# An antibody Fv against a YgiT-type zinc finger protein

The target is a YgiT-type zinc finger domain-containing protein from Eubacteriales, possibly a single domain of it.

Target sequence: MKIIKCLFCSKPTTLHNINVQKKIKGKVITLTGAPVYYCQPCNETFQAKETQEVFRYISDRGLDEKLILFNYDDMSKKLY

Its binding site combines a loop near the N-terminus, nearby strands and short helical stretches. The binder is an antibody Fv, with VH and VL each numbered sequentially.

Starting design: VH: EVQLVESGGGLVQPGGSLRLSCAASGFSVSEYVMSWVRQAPGKGLEWVSLILPATGRTYYADSVKGRFTISRDNSKNTLYLQMNSLRAEDTAVYYCARLDKEGTSVFIDVWGQGTLVTVSS VL: DIQMTQSPSSLSASVGDRVTITCQASQDIDTHVNWYQQKPGKAPKLLIYDASSLYTGVPSRFSGSGSGTDFTFTISSLQPEDIATYYCQQLSDGRITFGQGTKVEIK

This is the structural model for those sequences.
Amino acid sequence: MKIIKCLFCSKPTTLHNINVQKKIKGKVITLTGAPVYYCQPCNETFQAKETQEVFRYISDRGLDEKLILFNYDDMSKKLY
Amino acid sequence: EVQLVESGGGLVQPGGSLRLSCAASGFSVSEYVMSWVRQAPGKGLEWVSLILPATGRTYYADSVKGRFTISRDNSKNTLYLQMNSLRAEDTAVYYCARLDKEGTSVFIDVWGQGTLVTVSS
Amino acid sequence: DIQMTQSPSSLSASVGDRVTITCQASQDIDTHVNWYQQKPGKAPKLLIYDASSLYTGVPSRFSGSGSGTDFTFTISSLQPEDIATYYCQQLSDGRITFGQGTKVEIK
């Protein structure tokens, strides 16, 4: 996996799988185990592209109309 | 609902000091990267400073480093810019700005209306 | 610091024209470019982030493209309310740089 650098300090980030939330159509949607890049010196997180793609898939398919909790691995299997 | 309101601008002599305030509403300043951006009359935008939410680490443009200090008071939900040793070239409208993230990108999503600082003898 | 060279500094076009503004970074900044609109007497507002992503509520006639060092901002059909100055912006190493701005006027 490509090393992503922090926009604030330019140091390498580390990949973590955590619960990520996003507001879609006024509701808070939770995606469990989603990849994010963490900058320890700045204590900042940046969502991975794959996390954004899963949220987009949820929104585009209208899955957010019925559910507010999704698992990243389950959704990514459907997307990829 | 999200709003930034700057205050504290005015006329000051060269070498003087001034403190700008930015009152935030609809969100907590402790959760976002906060920034100051200025614009001299008839000129473009110039970034001044930013402060990170968790660590409080600060960054400054070279033109203001050592003279300006960005800070925040989380209990008052307010961002500050302390400006010392002011020069004529510091004359500008000063904007308070909130940065947000989407994926691996960072951008300014909320701007205040600005406060004018005039440095003139 | 990374310089952002914006071109042109001003332009004049008719309603309905396609308008193109370019921005060149002094170093490869991937897609980390944002575009802002500032109307006279107002604070700037975000239009495009990450080179090509349209910010919420922004009309679809605005678009952006590019990666690396060369970036383009386009208004597909200029409207009277688009009279403004447009800025590109990057963030790297905790430091922000704006282009010098492009003033867009209606003929």

All structures and outcomes described here are computed, and none has been measured. Each step modifies the current lead, the best design so far.

## The strand edge and the L7–F8 loop

Step 1 changes K to R at VH position 101 and G to E at VL position 94. The lysine forms a salt bridge with target E44, hydrogen-bonds to the T45 backbone and lies against F46. The glycine makes backbone hydrogen bonds with target L7 and F8. This variant is thought to be far less able to bind. No reliable binding geometry emerges, so the contacts cannot explain why.

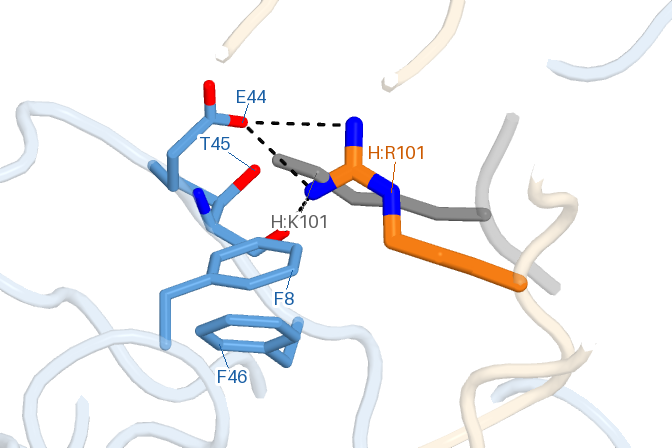
K to R at VH 101 beside target F8, E44, T45 and F46, with the old side chain gray, the new one orange and the target's residues blue. In every panel, a dashed line is a polar contact in that particular model; the description keeps to bonds found in a majority of the models.

Step 2 again changes G to E at VL 94, now with T to P at VH 55, which touches target C42. The pair is expected to weaken binding greatly, and the complex is again uncertain. Suspicion falls on the shared glutamate, which may not fit where the backbones meet, though it is never tested alone.

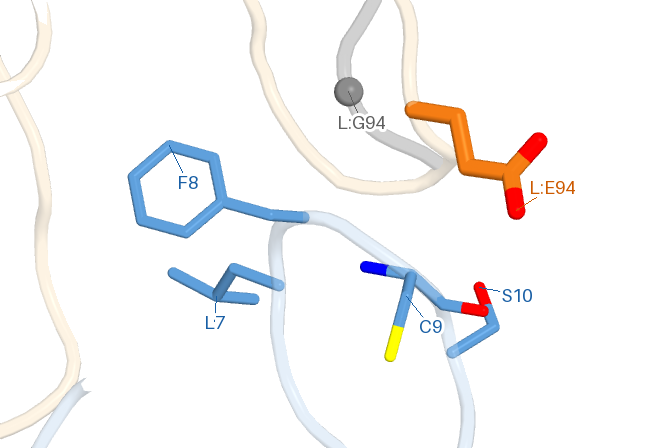
G to E at VL 94, with target L7, F8, C9 and S10.

## CDR-H2 and the light-chain loops

Step 3 changes T to Y at VH 55, beside target C42, and S to Y at VL 53, which has no stable contact. The variant is predicted to outperform the current lead and replaces it. VH Y55 covers target P41, C42 and N43, while VL Y53 lies against target R56 and hydrogen-bonds to it. Both rings plausibly reach surface that the small residues leave exposed.

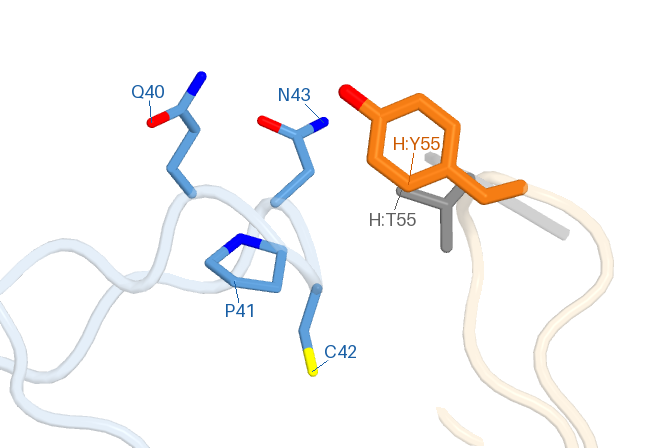
T to Y at VH 55, with target Q40, P41, C42 and N43.

Step 4 changes Y to R at VL 53, the partner of target R56, and D to Y at VL 93, which hydrogen-bonds to target S10 and the L7 backbone. One would expect much weaker binding. The arginine sits near R56, suggesting charge repulsion. VL Y93 keeps the backbone bond but only rests against S10.

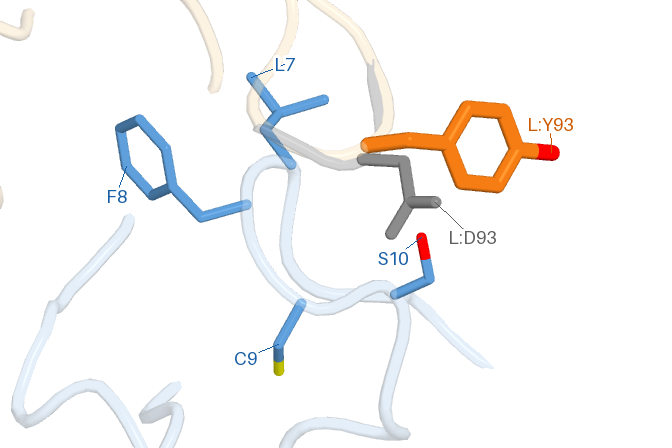
D to Y at VL 93, with target L7, F8, C9 and S10.

Step 5 changes T to I at VH 58, which has no lasting target contact, and D to N at VL 93, beside target L7 and S10. Predicted binding is weaker. The asparagine keeps both hydrogen bonds and the isoleucine gains no partner, so the contacts leave the loss unexplained.

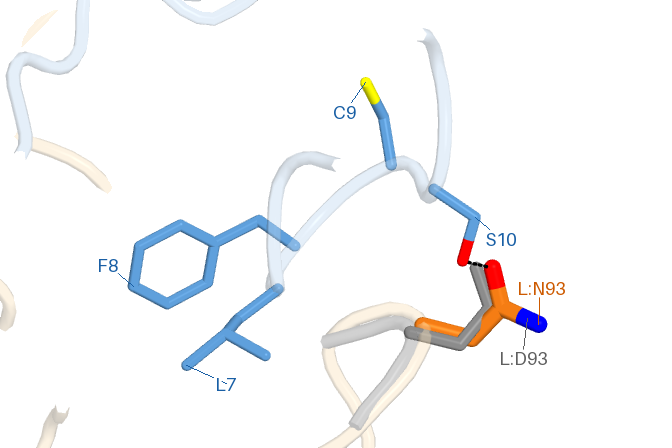
D to N at VL 93, with target L7, F8, C9 and S10.

## CDR-H3 and its neighbors

Step 6 changes Y to I at VH 55, K to F at VH 101 and Y to H at VL framework position 49. The old residues respectively cover target P41 to N43, pair with E44 and hydrogen-bond to R56. The variant is thought to be far less able to bind. VH I55 reaches only C42, and VL H49 loses contact. VH F101 touches target F8 and F46 and bonds through its backbone to Q52, which apparently cannot offset the lost salt bridge and other contacts.

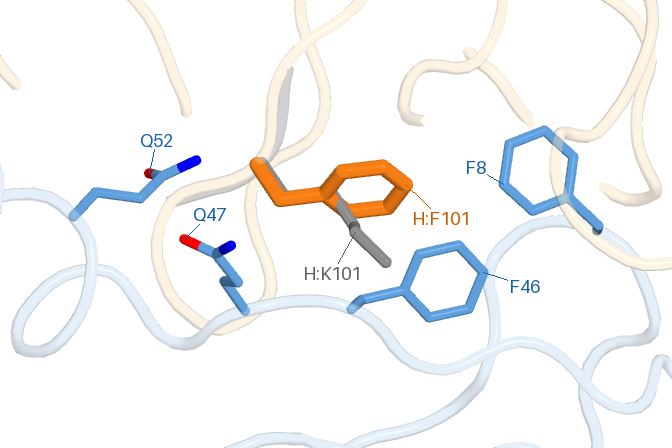
K to F at VH 101, with the old binder laid onto the new pose, beside target F8, F46, Q47 and Q52.

Step 7 changes three VH residues: A to S at 54, Y to F at 59 and T to Y at 104. The alanine touches target N43, the tyrosine rests on F8 and bonds to its backbone, and the threonine touches Y37 and pairs with the Q47 backbone. Together they are expected to improve binding, and all three are kept.

VH S54 adds a hydrogen bond to N43, while VH F59 keeps only the packing on F8. VH Y104 retains the Q47 bond, lies against target I4, L7 and F46, and bonds to the K5 backbone. A ring with a polar tip seems well suited to this hydrophobic patch, although the step does not isolate it.

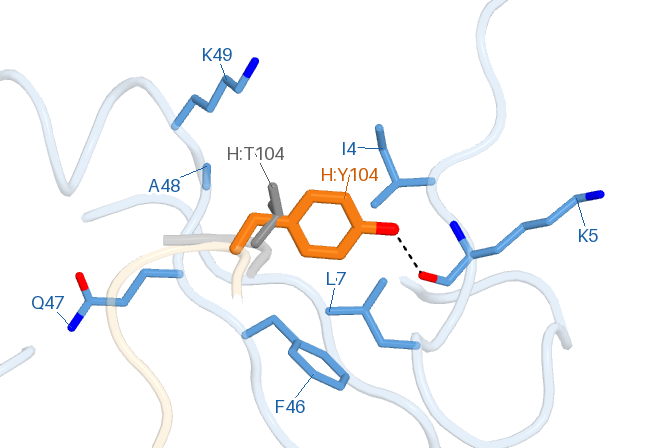
T to Y at VH 104, with target I4, K5, L7, F46, Q47, A48 and K49.

Step 8 changes Y to T at VH 104, on that patch, and Y to T at VL 53, now against target Q52 and R56. It also changes S to R at VL 92, which grazes target L7. The variant is predicted to fall far below the current lead. VH T104 only brushes the patch, VL T53 loses contact and VL R92 adds nothing, so the lost ring packing is the likely cause.

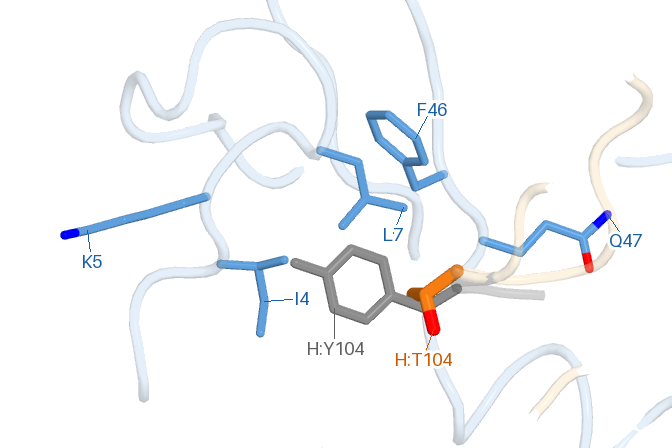
Y to T at VH 104, with target I4, K5, L7, F46 and Q47.

Step 9 changes F to L at VH 59, on target F8; Y to F at VH 104, on the hydrophobic patch; and D to N at VL 50, which has no steady partner. One would expect weaker binding. The leucine scarcely reaches F8, and the asparagine makes no contact. VH F104 still covers the patch but lacks the bonds to target K5 and Q47, suggesting that the hydroxyl may help position the loop.

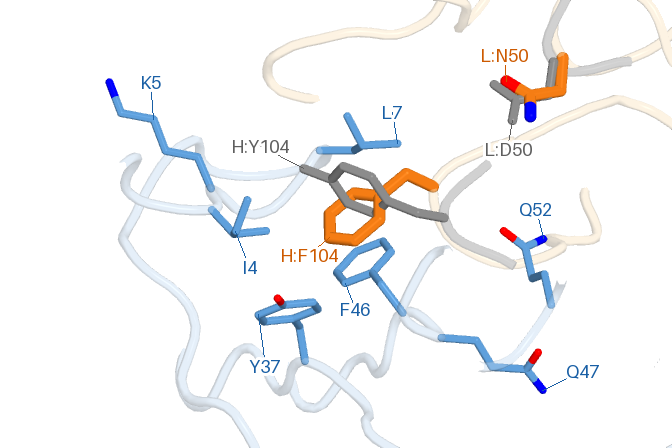
Y to F at VH 104 and D to N at VL 50, with target I4, K5, L7, Y37, F46, Q47 and Q52.

Step 10 changes G to Y at VH 103, which pairs with the target Q47 backbone, and Y to Q at VL 55, which has no stable contact. Modelled binding is weaker. VH Y103 touches target Q47, K49 and Q52 but loses the backbone bond, and VL Y49 releases R56. VL Q55 makes no contact, so any effect it has is probably indirect.

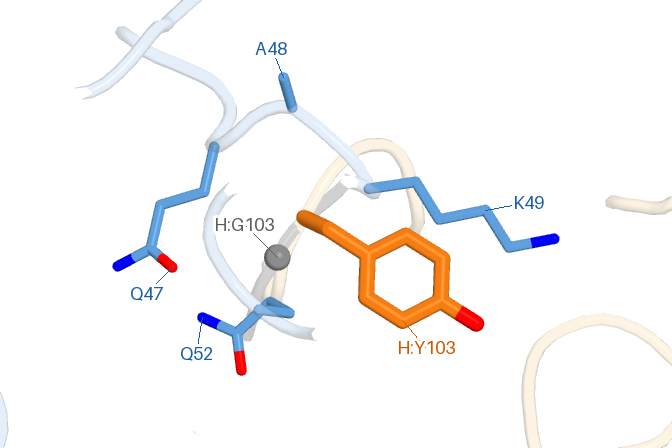
G to Y at VH 103, with target Q47, A48, K49 and Q52.

Step 11 changes Y to A at both VH 104 and VL 53, which cover the hydrophobic patch and target Q52 and R56, respectively. It also changes D to Q at VL 93, the partner of target S10. The variant is thought to be less able to bind. The alanines make little or no contact and the glutamine loses the S10 bond, each a plausible cost.

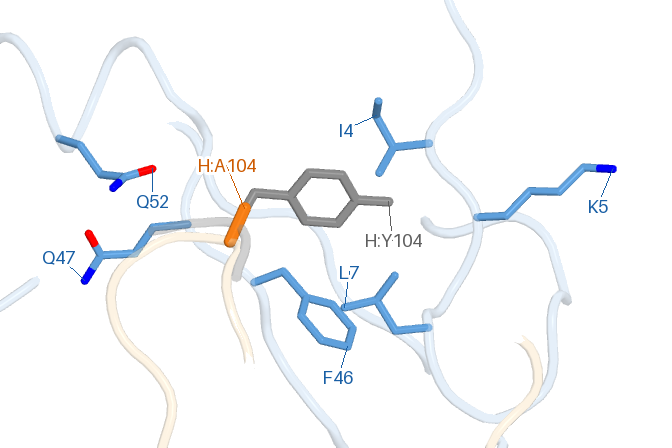
Y to A at VH 104, with target I4, K5, L7, F46, Q47 and Q52.

## The rim around target C42

Step 12 changes R to Y at VH 57, which touches target C42, and Y to R at VL 49, which bonds to target R56. The pair is expected to leave binding about as it is, and the current lead stays. VH Y57 still touches C42, and VL R49 bonds to target Q52 instead, apparently an even exchange.

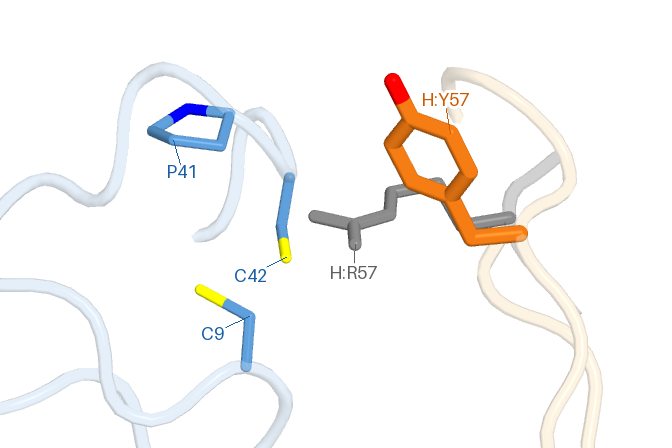
R to Y at VH 57, with target C9, P41 and C42.

Step 13 changes S to G at VH 54, Y to L at VH 55 and D to Y at VL 30. The VH residues engage target P41 to N43, and the aspartate forms a salt bridge with target K49. The variant is predicted to underperform the current lead. None of the replacements holds a contact, so lost packing and lost polar bonds may both contribute.

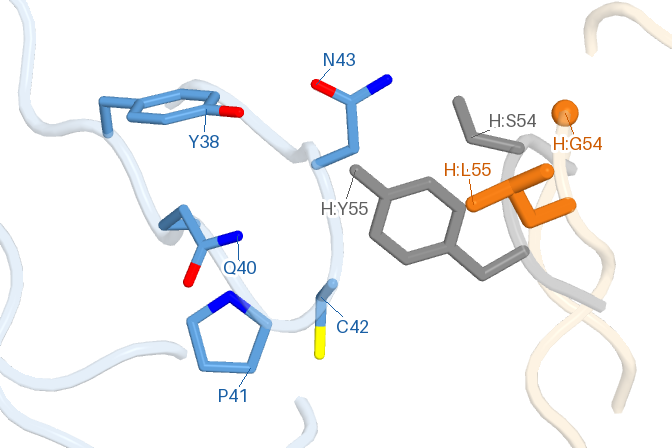
Y to L at VH 55 and S to G at VH 54, with target Y38, Q40, P41, C42 and N43.

## The hydrophobic patch and the adjoining helix

Step 14 changes Y to T at both VH 104, on target I4, L7 and F46, and VL 53, on target Q52 and R56. One would expect much weaker binding. VH T104 only skims the surface and VL T53 has no steady contact. These two substitutions thus produce a large loss without the arginine of step 8, though their shares remain unresolved.

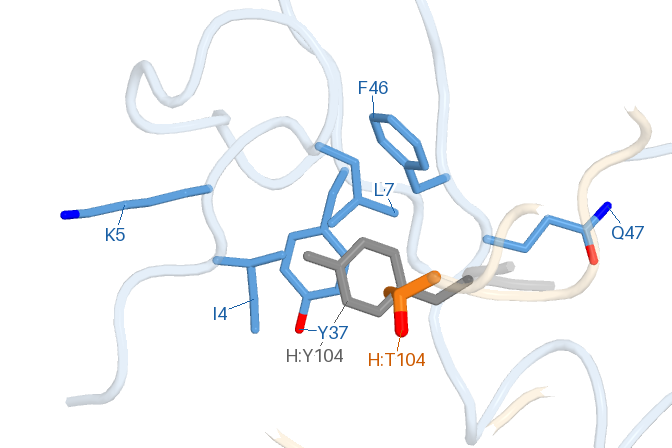
Y to T at VH 104, with target I4, K5, L7, Y37, F46 and Q47.

Step 15 changes G to Y at VH 103, beside the target Q47 backbone, and D to L at VH 109, which has no stable target contact. Predicted binding is stronger, and this variant becomes the current lead. VH Y103 keeps the backbone bond and lies against target Q47, T51, Q52 and F55. VL Y53 gains contacts with target K49 and E53, and VL Y49 switches to Q52, while VH E102 loses its salt bridge with K22.

The same tyrosine accompanies a loss in step 10, so context matters. VH L109 makes no contact but may help the loop seat the ring.

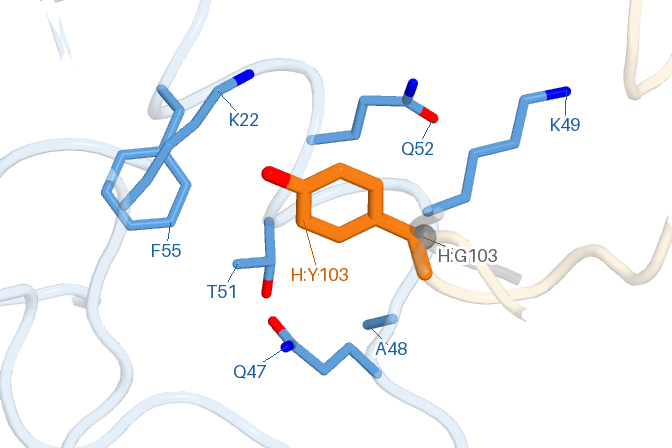
G to Y at VH 103, with target K22, Q47, A48, K49, T51, Q52 and F55.

Step 16 changes Y to G at VH 103, Y to I at VH 104 and Y to S at VL 53. These rings cover the target helix and the hydrophobic patch. The variant is thought to be less able to bind. The glycine keeps only its backbone bond, and the serine loses contact. The isoleucine touches target I4, Y37 and F46 without hydrogen bonds, so the smaller side chains probably engage too little of the site.

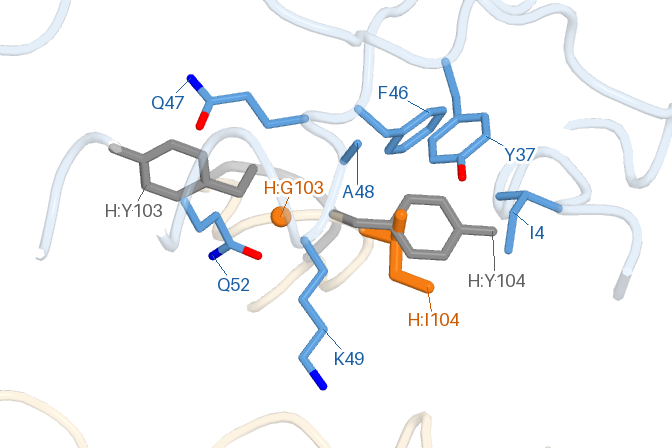
Y to I at VH 104 and Y to G at VH 103, with target I4, Y37, F46, Q47, A48, K49 and Q52.

Step 17 changes Y to R at VL 49, which bonds to target Q52, and Y to F at VL 53, which touches target K49, Q52 and R56 and bonds to E53. Binding is expected to stay about the same, and neither substitution is kept. Both new residues retain contact with Q52, and VL D30 replaces VL D50 as the partner of K49. The hydroxyl at VL 53 seems dispensable in this setting.

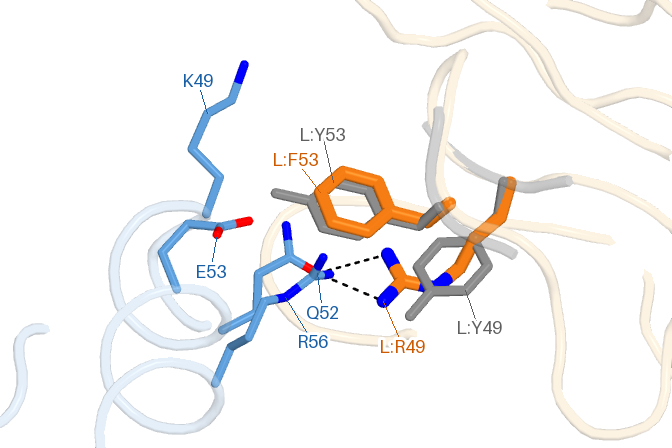
Y to F at VL 53 and Y to R at VL 49, with target K49, Q52, E53 and R56.

## What the target wants from a binder

The best design comes from step 15 and is predicted to bind far better than the starting Fv, with a confidently modelled interface. It carries VH S54, Y55, F59, Y103, Y104 and L109, and VL Y53.

Final design: VH: EVQLVESGGGLVQPGGSLRLSCAASGFSVSEYVMSWVRQAPGKGLEWVSLILPSYGRTFYADSVKGRFTISRDNSKNTLYLQMNSLRAEDTAVYYCARLDKEYYSVFILVWGQGTLVTVSS VL: DIQMTQSPSSLSASVGDRVTITCQASQDIDTHVNWYQQKPGKAPKLLIYDASYLYTGVPSRFSGSGSGTDFTFTISSLQPEDIATYYCQQLSDGRITFGQGTKVEIK

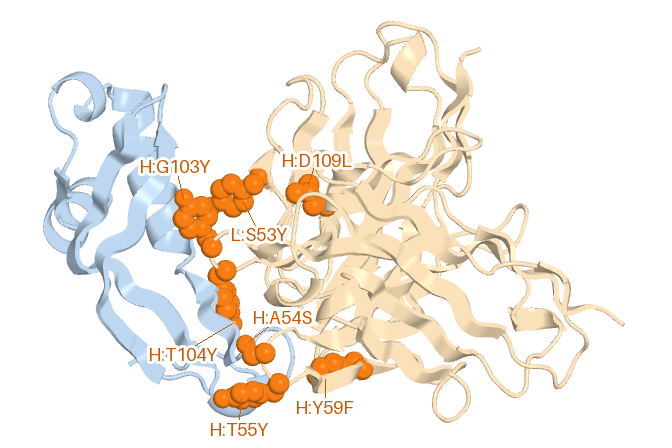
The final complex, with the target pale blue, the binder pale orange and side chains that differ from the start as orange spheres.

The predictions favor aromatic side chains over several surfaces: tyrosine at VH 104 on target I4, L7 and F46, tyrosine at VH 55 over P41 to N43, and tyrosine or phenylalanine at VL 53 against the helix. Tyrosine at VH 103 is favored alongside leucine at VH 109, with its backbone bond to target Q47 intact.

They also favor keeping VH K101 opposite target E44, VH S54 beside N43, VL D93 beside S10 and VL G94 against the F8 backbone. Hydrophobic VH V33, L52 and V106 and VL L91 surround F8, though they go untested. VH 57 and VL 49 appear more tolerant.

The changes to avoid, inferred from combined substitutions, are shrinking the contact rings, placing arginine at VL 53 near target R56, and putting glutamate at VL 94.